The target is a phosphoribosyltransferase domain-containing protein from unclassified Spirochaetota: MNNLNISYEMYVELCHELLGRVGSARNEYKAILCPLRGGFFLSYFMSVHLDLPISYIEISSYAGKEQRRFQIGIRPELVDGKFLLCDDIFDSGNTIRQIHSMYPHVQFDTICLVSKIKDAGVTYGFLAEKDQWVDFWWEVM

The starting binder is a nanobody (VHH): DVQLQASGGGSVQAGGSLRLSCVASQNILSTYVMGWYRQVPGSQRERVALILGSATDYAGSVEGRFTISRDNAKNSIYLQMNNLKPEDSAVYYCRANGPDDYWGQGTQVTVSS

Predicted starting complex, target first:
């Protein structure tokens, strides 16, 4: 499987495509929810272009033997309403599901630059193969 | 559904050139990552080149030799392949990758030594 390197220029084009798809819903969102670290660049882009504040959540997962574990750092309190959840890659969806379980009364629209799952209710810019290695421009600078 | 029609394949001697074309049946070039992939029988498809807007990306094995381009008015992308090598022989597929995932049927490129 060939490696996919998403350059800065391709990344910016994908961000603009995602902006075009969610921009009409701008008034529905209270804020952006940004899972750190991966969600940072898309969240900042969307914050600037949609004029929305950002709430940050530090969440990472460890593979346990039979249970997935999550390490939670920054954990915001979210007001009632709808949030735009911005991440870099949607792979298994485990992190997103954990976030939903932490905030069961908040509505989310989820966007990402790359998804590895075609039909998962996530808006994405590019569909990658399940086992394709994806590098973003900031990872190879 | 979007139909992708690839053409321009053929046989050429090493060092030669070919130009591939892919025409989309709908206006999708502004919203889909368009690209060329290739496959040799018995192997997985590999990415050759991608384009979205003015941004491009190339596999290392073809960088400097191949150029992807687009014509939005014709709903078409192209792959200019120069200095062709026998290892470039493959079926070349056009792909539209975005809200949906569409593939063309492919066009054969054969490079003889």
């Amino acid at each position: 499987m060939n490696n996919l390197n998403i350059s800065y220029e391709m990344y910016v084009e994908l961000c603009h495509e995602l902006l075009g798809r969610v921009g009409s819903a701008r008034n529905e969102y209270k804020a952006i929810l940004c899972p750190l670290r991966g969600g940072f660049f898309l969240s900042y882009f969307m914050s600037v272009h949609l004029d929305l504040p950002i709430s940050y959540i530090e969440i990472s997962s460890y593979a346990g033997k039979e249970q997935r574990r999550f390490q939670i750092g920054i954990r915001p309190e979210l007001v009632d309403g709808k949030f735009l959840l911005c991440d870099d890659i949607f792979d298994s969806g485990n992190t997103i599901r954990q976030i939903h379980s932490m905030y069961p009364h908040v509505q989310f629209d989820t966007i990402c630059l790359v998804s590895k799952i075609k039909d998962a209710g996530v808006t994405y810019g590019f569909l990658a193969e399940k086992d394709q290695w994806v590098d973003f421009w900031w990872e190879v600078m | 559904d979007v139909q992708l029609q690839a053409s321009g394949g053929g046989s050429v001697q090493a060092g030669g050139s070919l130009r591939l074309s892919c025409v989309a049946s709908q206006n999708i070039l502004s919203t889909y990552v368009m690209g060329w992939y290739r496959q040799v029988p018995g192997s997985q498809r590999e990415r050759v080149a991608l384009i979205l807007g003015s941004a491009t990306d190339y596999a290392g094995s073809v960088e400097g030799r191949f150029t992807i381009s687009r014509d939005n008015a014709k709903n078409s992308i192209y792959l200019q392949m120069n200095n062709l090598k026998p290892e470039d022989s493959a079926v070349y597929y056009c792909r539209a990758n975005g809200p949906d995932d569409y593939w063309g049927q492919g066009t054969q490129v054969t490079v003889s030594s």

The site spans a helical face of the target (E9, M10, E13, L14, E17, R21), loop residues including Y124 to L127 and E129, and the N-terminal stretch N2 to N5. The nanobody's CDR2 lies against the helix, CDR3 mainly meets the loop, and framework R47 reaches target N3 and L4.

Numbering is sequential along each chain, with no antibody scheme, and residues belong to the binder unless marked as the target's. All structures and outcomes here are computed predictions, plausible but untested by experiment.

## Mutant 1: G98A

Problem: G98 in CDR3 only grazes target Y124 and G125. What does adding a methyl group with G98A do?

Solution: The mutant is more likely to bind, by the model, and becomes the parent sequence. A98 rests against target Y124, probably filling a small space beside the ring.

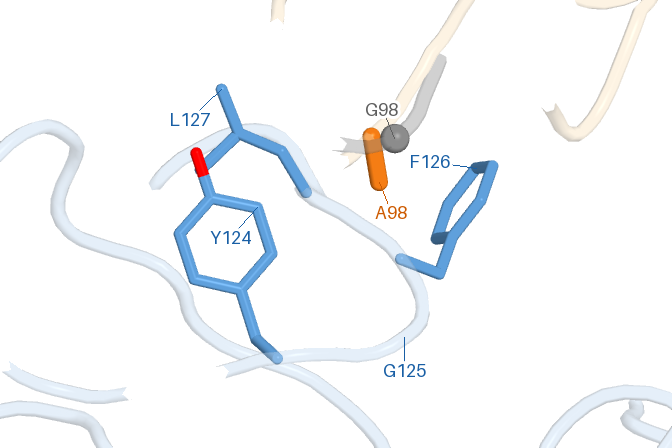
G98A near target Y124, G125, F126 and L127, with the old side chain gray, the new one orange and target residues blue. The close-ups each come from a single predicted structure, whose polar contacts are dashed; the text goes by what most predictions agree on, which may be fewer bonds.

## Mutant 2: P99L

Problem: P99 in CDR3 lies against target R21, and its backbone hydrogen-bonds to target Y124. How does P99L fare?

Solution: The model makes binding far less likely and finds no reliable placement for the nanobody. Proline's ring may hold CDR3 in a shape that leucine cannot maintain.

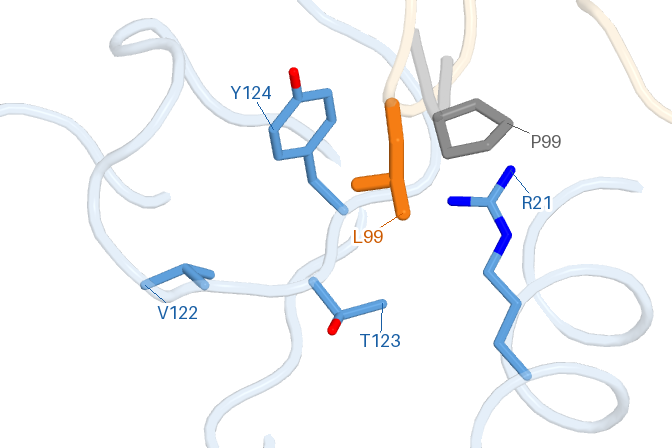
P99L beside target R21, V122, T123 and Y124.

## Mutant 3: R95Y

Problem: R95 in CDR3 forms a salt bridge with target E129 in the starting design, but now only brushes target L127 and E129. What follows from R95Y?

Solution: Predicted binding becomes much less likely, with no well-defined complex. Even with little direct contact, a positive charge near target E129 may matter, or the rigid ring may not fit.

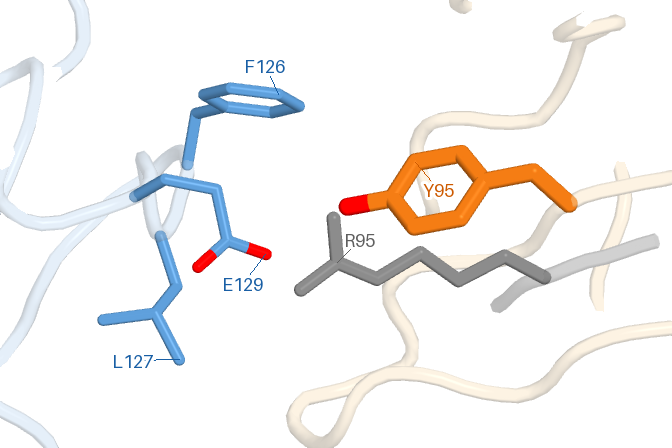
R95Y with target F126, L127 and E129.

## Mutant 4: P99V

Problem: P99V puts a compact, branched side chain where proline meets target R21 and Y124. What is the effect?

Solution: This mutant is far less likely to bind, by the model, and its position on the target is uncertain. Since valine and leucine both fall short, proline's backbone constraint seems more important than hydrophobicity alone.

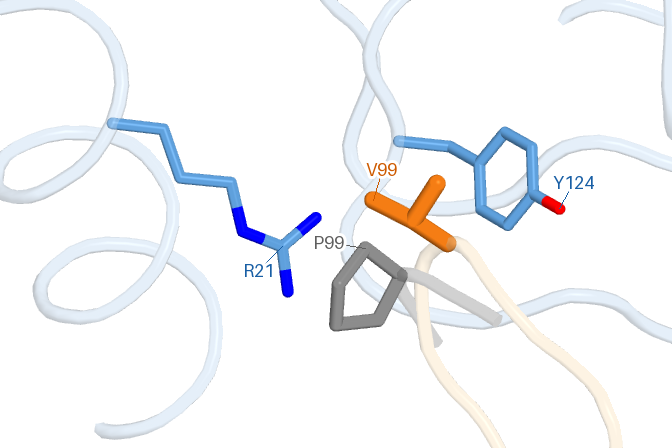
P99V next to target R21 and Y124.

## Mutant 5: V33A

Problem: V33 in CDR1 sits against target F126. What happens when V33A trims it?

Solution: The model rates the mutant less likely to bind. A33 still touches target F126, but presumably covers less of the aromatic ring, and the parent sequence keeps valine.

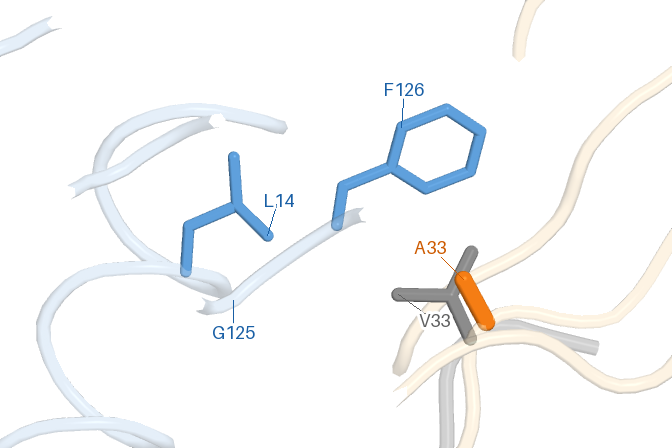
V33A with target L14, G125 and F126.

## Mutant 6: N97F

Problem: N97 in CDR3 nestles against target F126 and L127 and hydrogen-bonds to the latter's backbone. How does the aromatic replacement N97F compare?

Solution: Binding is far less likely in the model, which settles on no convincing arrangement. Phenylalanine's side chain cannot make that hydrogen bond, and its bulk may crowd the target loop.

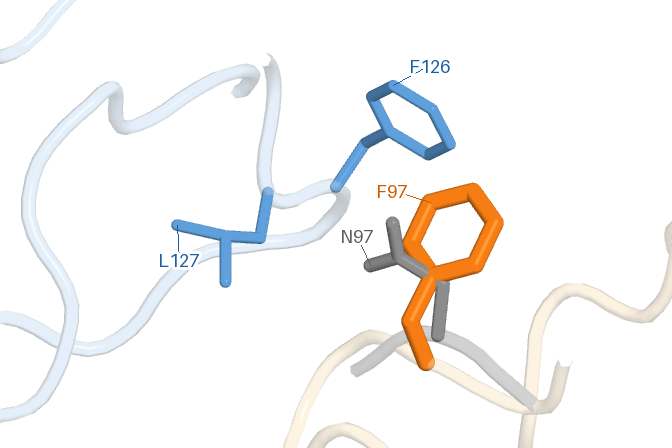
N97F laid onto the parent sequence's pose, beside target F126 and L127.

## Mutant 7: L52G

Problem: L52 in CDR2 contacts target M10, E13, L14 and E17. What comes of removing its side chain with L52G?

Solution: By the model, the mutant is much less likely to bind. No dependable complex emerges, probably because glycine uncovers a hydrophobic patch on the helix and loosens CDR2.

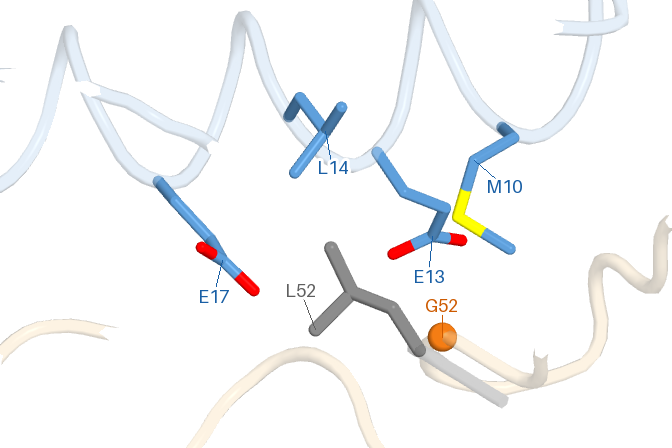
L52G facing target M10, E13, L14 and E17.

## Mutant 8: D101R

Problem: D101 in CDR3 makes only glancing contact with target L127. What does reversing its charge with D101R do?

Solution: The replacement makes predicted binding far less likely and leaves the docking uncertain. The light contact does not explain this, though repulsion from nearby target K118 or a change in CDR3 shape might.

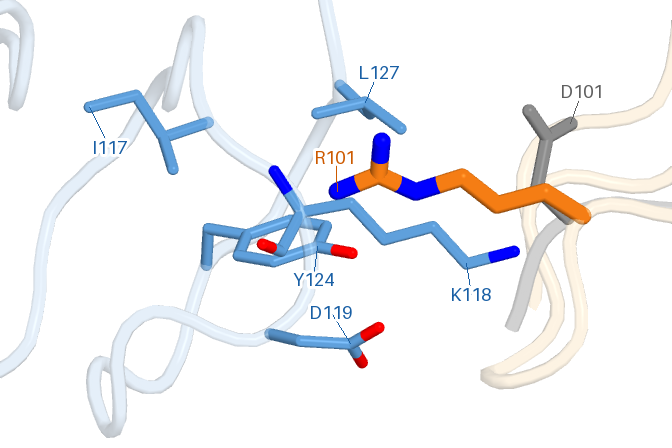
D101R laid onto the parent sequence's pose, with target I117, K118, D119, Y124 and L127.

## Mutant 9: A98D

Problem: A98 leans on target Y124. How does the interface respond to a carboxylate from A98D?

Solution: The model finds the mutant much less likely to bind and cannot place it with confidence. A space that suits a methyl group may be too tight, or too shielded from water, for a charge.

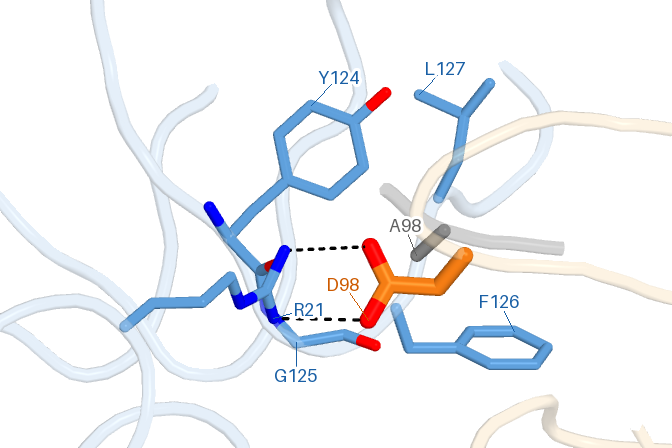
A98D among target R21, Y124, G125, F126 and L127.

## Mutant 10: G53L

Problem: G53 in CDR2 hardly reaches target E13. What results from giving it a large side chain with G53L?

Solution: Binding is more likely, by the model, so G53L joins G98A in the parent sequence. L53 lies against target E13, which gains hydrogen bonds from the L53 and A55 backbones and the S54 side chain, while L52 loses contact with target M10. Replacing flexible glycine probably settles CDR2 into a turn that cups the carboxylate.

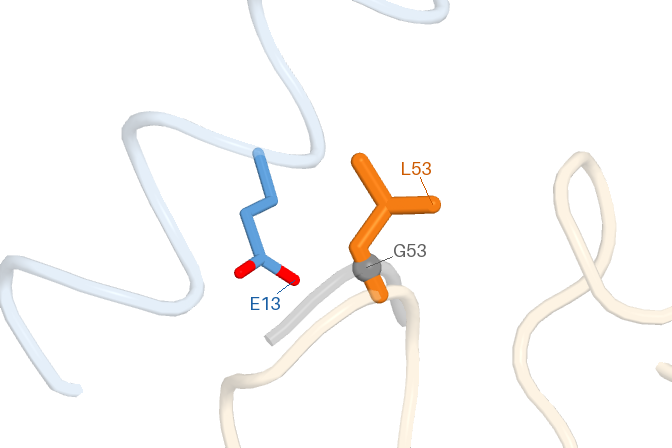
G53L beside target E13.

## Mutant 11: S54G

Problem: S54 in CDR2 hydrogen-bonds to target E13 through its backbone and its hydroxyl. What does S54G change?

Solution: The mutant is far less likely to bind, according to the model. G54 keeps no lasting target contact, and backbone hydrogen bonds vanish from L53 and A55 to target E13 and from P99 to target Y124. The hydroxyl may organize the whole CDR2 turn.

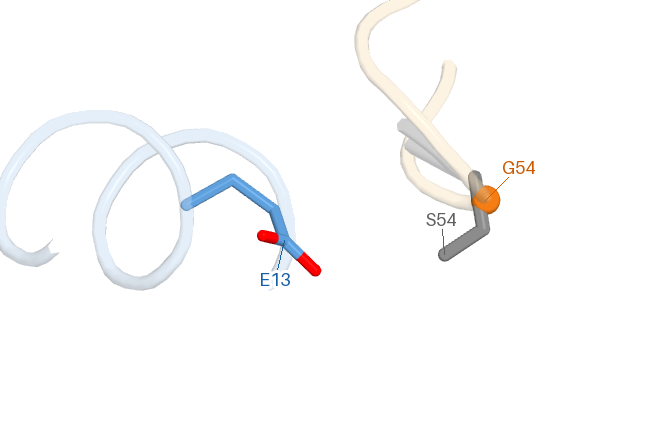
S54G near target E13.

## Mutant 12: R95Y

Problem: In the current parent sequence, R95 again forms a salt bridge with target E129. How does R95Y fare in this setting?

Solution: Modelled binding is again far less likely, with no trustworthy orientation. Tyrosine cannot form the salt bridge, and the same result in both backgrounds suggests a need for arginine's charge or flexible reach.

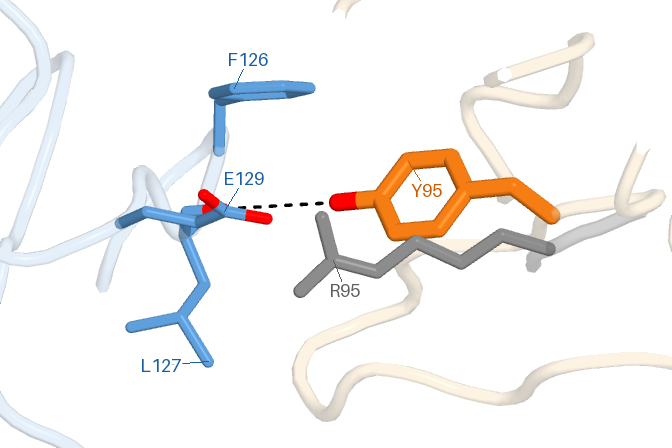
R95Y alongside target F126, L127 and E129.

## Mutant 13: D101W

Problem: D101 now rests against target L127. What happens when D101W offers that leucine a large aromatic neighbour?

Solution: The model judges binding much less likely and yields no clear complex. Tryptophan and arginine both add bulk and remove the negative charge, so either change could be responsible.

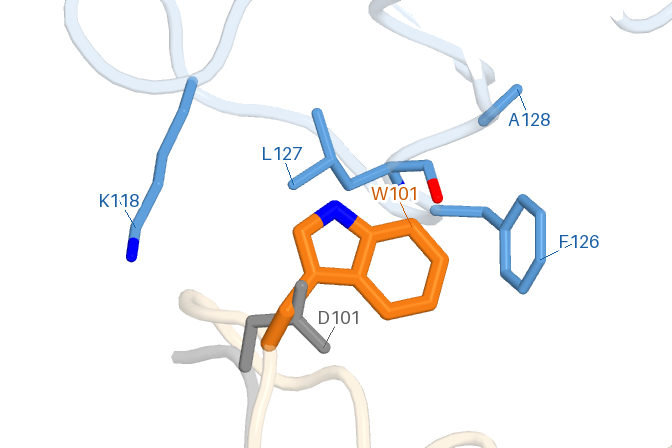
D101W laid onto the parent sequence's pose, with target K118, F126, L127 and A128.

## Mutant 14: T56Y

Problem: T56 in CDR2 just skims target M10. What is the effect of the larger ring of T56Y?

Solution: This mutant is predicted to be far less likely to bind. Y56 only brushes target S7 and M10, while the L53, S54 and A55 backbones lose their hydrogen bonds to target E13. The replacement seems to disturb the neighbouring turn.

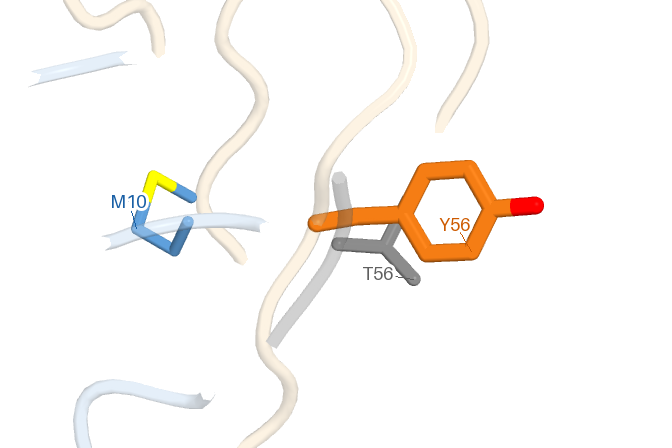
T56Y near target M10.

## Mutant 15: S54A

Problem: S54A removes the hydroxyl that bonds to target E13 but keeps a small side chain. How does it compare with the parent sequence?

Solution: It is much less likely to bind, by the model. A54 has no persistent target contact, and the L53 and A55 backbones release target E13. Alanine lacks glycine's flexibility, so the missing hydroxyl is the likelier shared cause.

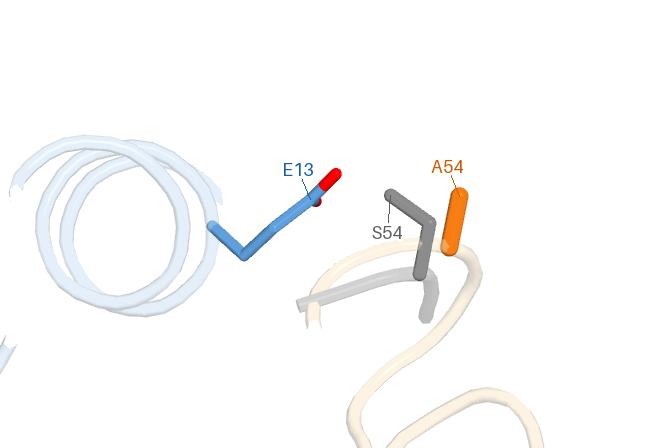
S54A with target E13.

## Mutant 16: T56I

Problem: T56I keeps threonine's branching but makes the side chain that skims target M10 nonpolar. What follows?

Solution: In the model, binding becomes far less likely. I56 still scarcely meets target M10, and although L52 regains contact there, L53 and S54 lose their hydrogen bonds to target E13. Together with T56Y, this suggests that threonine's small size or hydroxyl supports the turn.

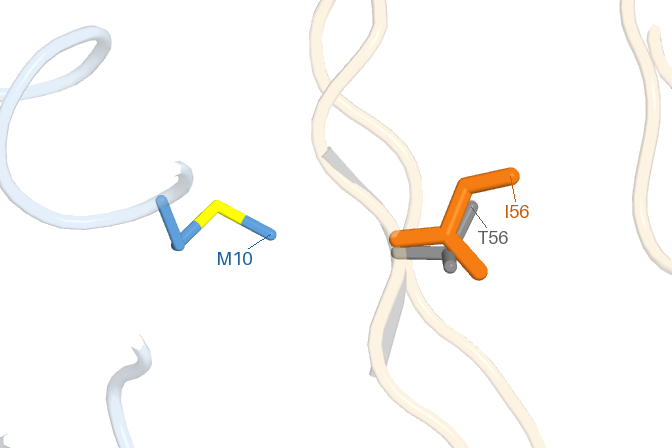
T56I beside target M10.

## Mutant 17: S54D

Problem: S54D swaps the hydroxyl bonded to target E13 for a carboxylate. What does this polar replacement do?

Solution: The model considers the mutant far less likely to bind. D54 makes no stable target contact, and the L53 and A55 backbone bonds to target E13 disappear. Like glycine and alanine, charged aspartate lacks a side-chain hydrogen-bond donor, and it probably repels the glutamate as well.

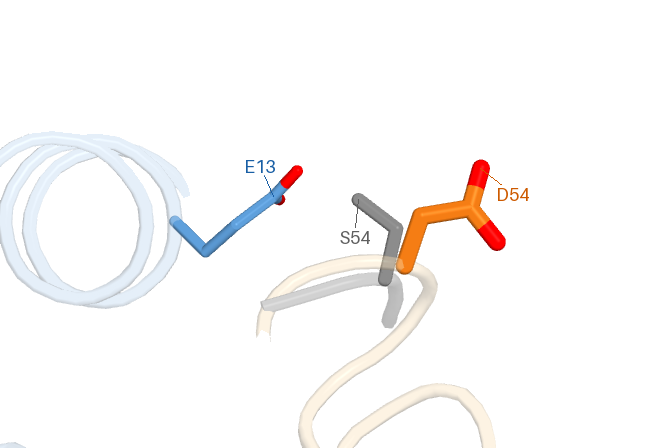
S54D next to target E13.

## Mutant 18: L52M

Problem: L52 currently lies against target E13 and L14. How does the longer, unbranched side chain of L52M fare?

Solution: The mutant is more likely to bind, by the model, and becomes the parent sequence. M52 keeps those contacts and reaches target M10, while L53 stops packing against target E13 but retains its backbone hydrogen bond. Flexible methionine probably spans the hydrophobic patch without disturbing the turn.

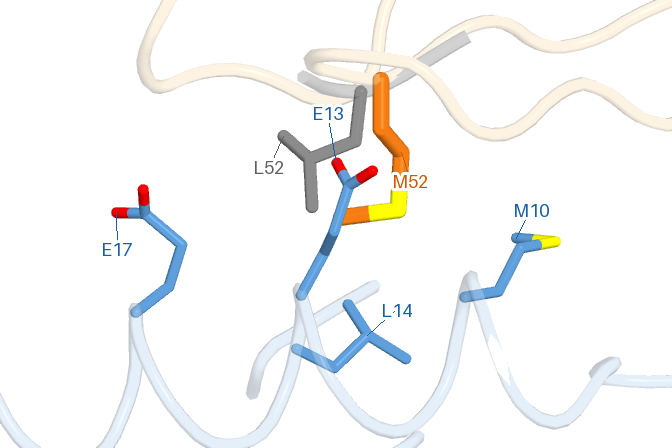
L52M facing target M10, E13, L14 and E17.

## The resulting design

The best design carries L52M/G53L/G98A and is far more likely to bind than the starting nanobody, by the model, with a confidently predicted interface: DVQLQASGGGSVQAGGSLRLSCVASQNILSTYVMGWYRQVPGSQRERVALIMLSATDYAGSVEGRFTISRDNAKNSIYLQMNNLKPEDSAVYYCRANAPDDYWGQGTQVTVSS

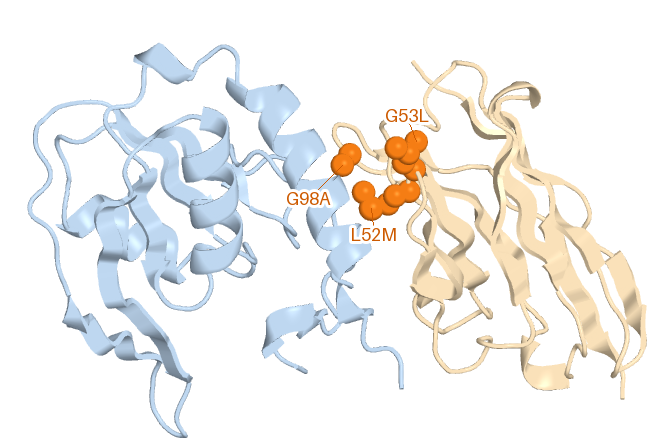
The whole final complex, with the target pale blue, the binder pale orange and the side chains of L52M/G53L/G98A as orange spheres.

## What this target wants

At the helix, the predictions favor a CDR2 turn that surrounds target E13 with hydrogen bonds from the backbone of positions 53 to 55 and the S54 hydroxyl. Leucine at 53 and threonine at 56 appear to support that turn. Position 52 suits a long hydrophobic side chain against target M10 and L14, with methionine the best tried.

Along the loop, they favor valine at 33 against target F126, alanine at 98 against target Y124, asparagine at 97 bonded to the backbone of target L127, and arginine at 95 paired with target E129. Proline is preferred at 99 beside target R21, and aspartate at 101 beside target L127. R47, L50 and A55 also contact the target, but their side chains remain untested.

The predictions argue against removing the hydroxyl at 54, stripping back 33 or 52, exchanging P99 for a branched hydrophobic residue, placing a negative charge at 98, or putting bulky replacements at 56, 95, 97 or 101. As T56 and D101 suggest, light contact with the target does not mean a position is free to change.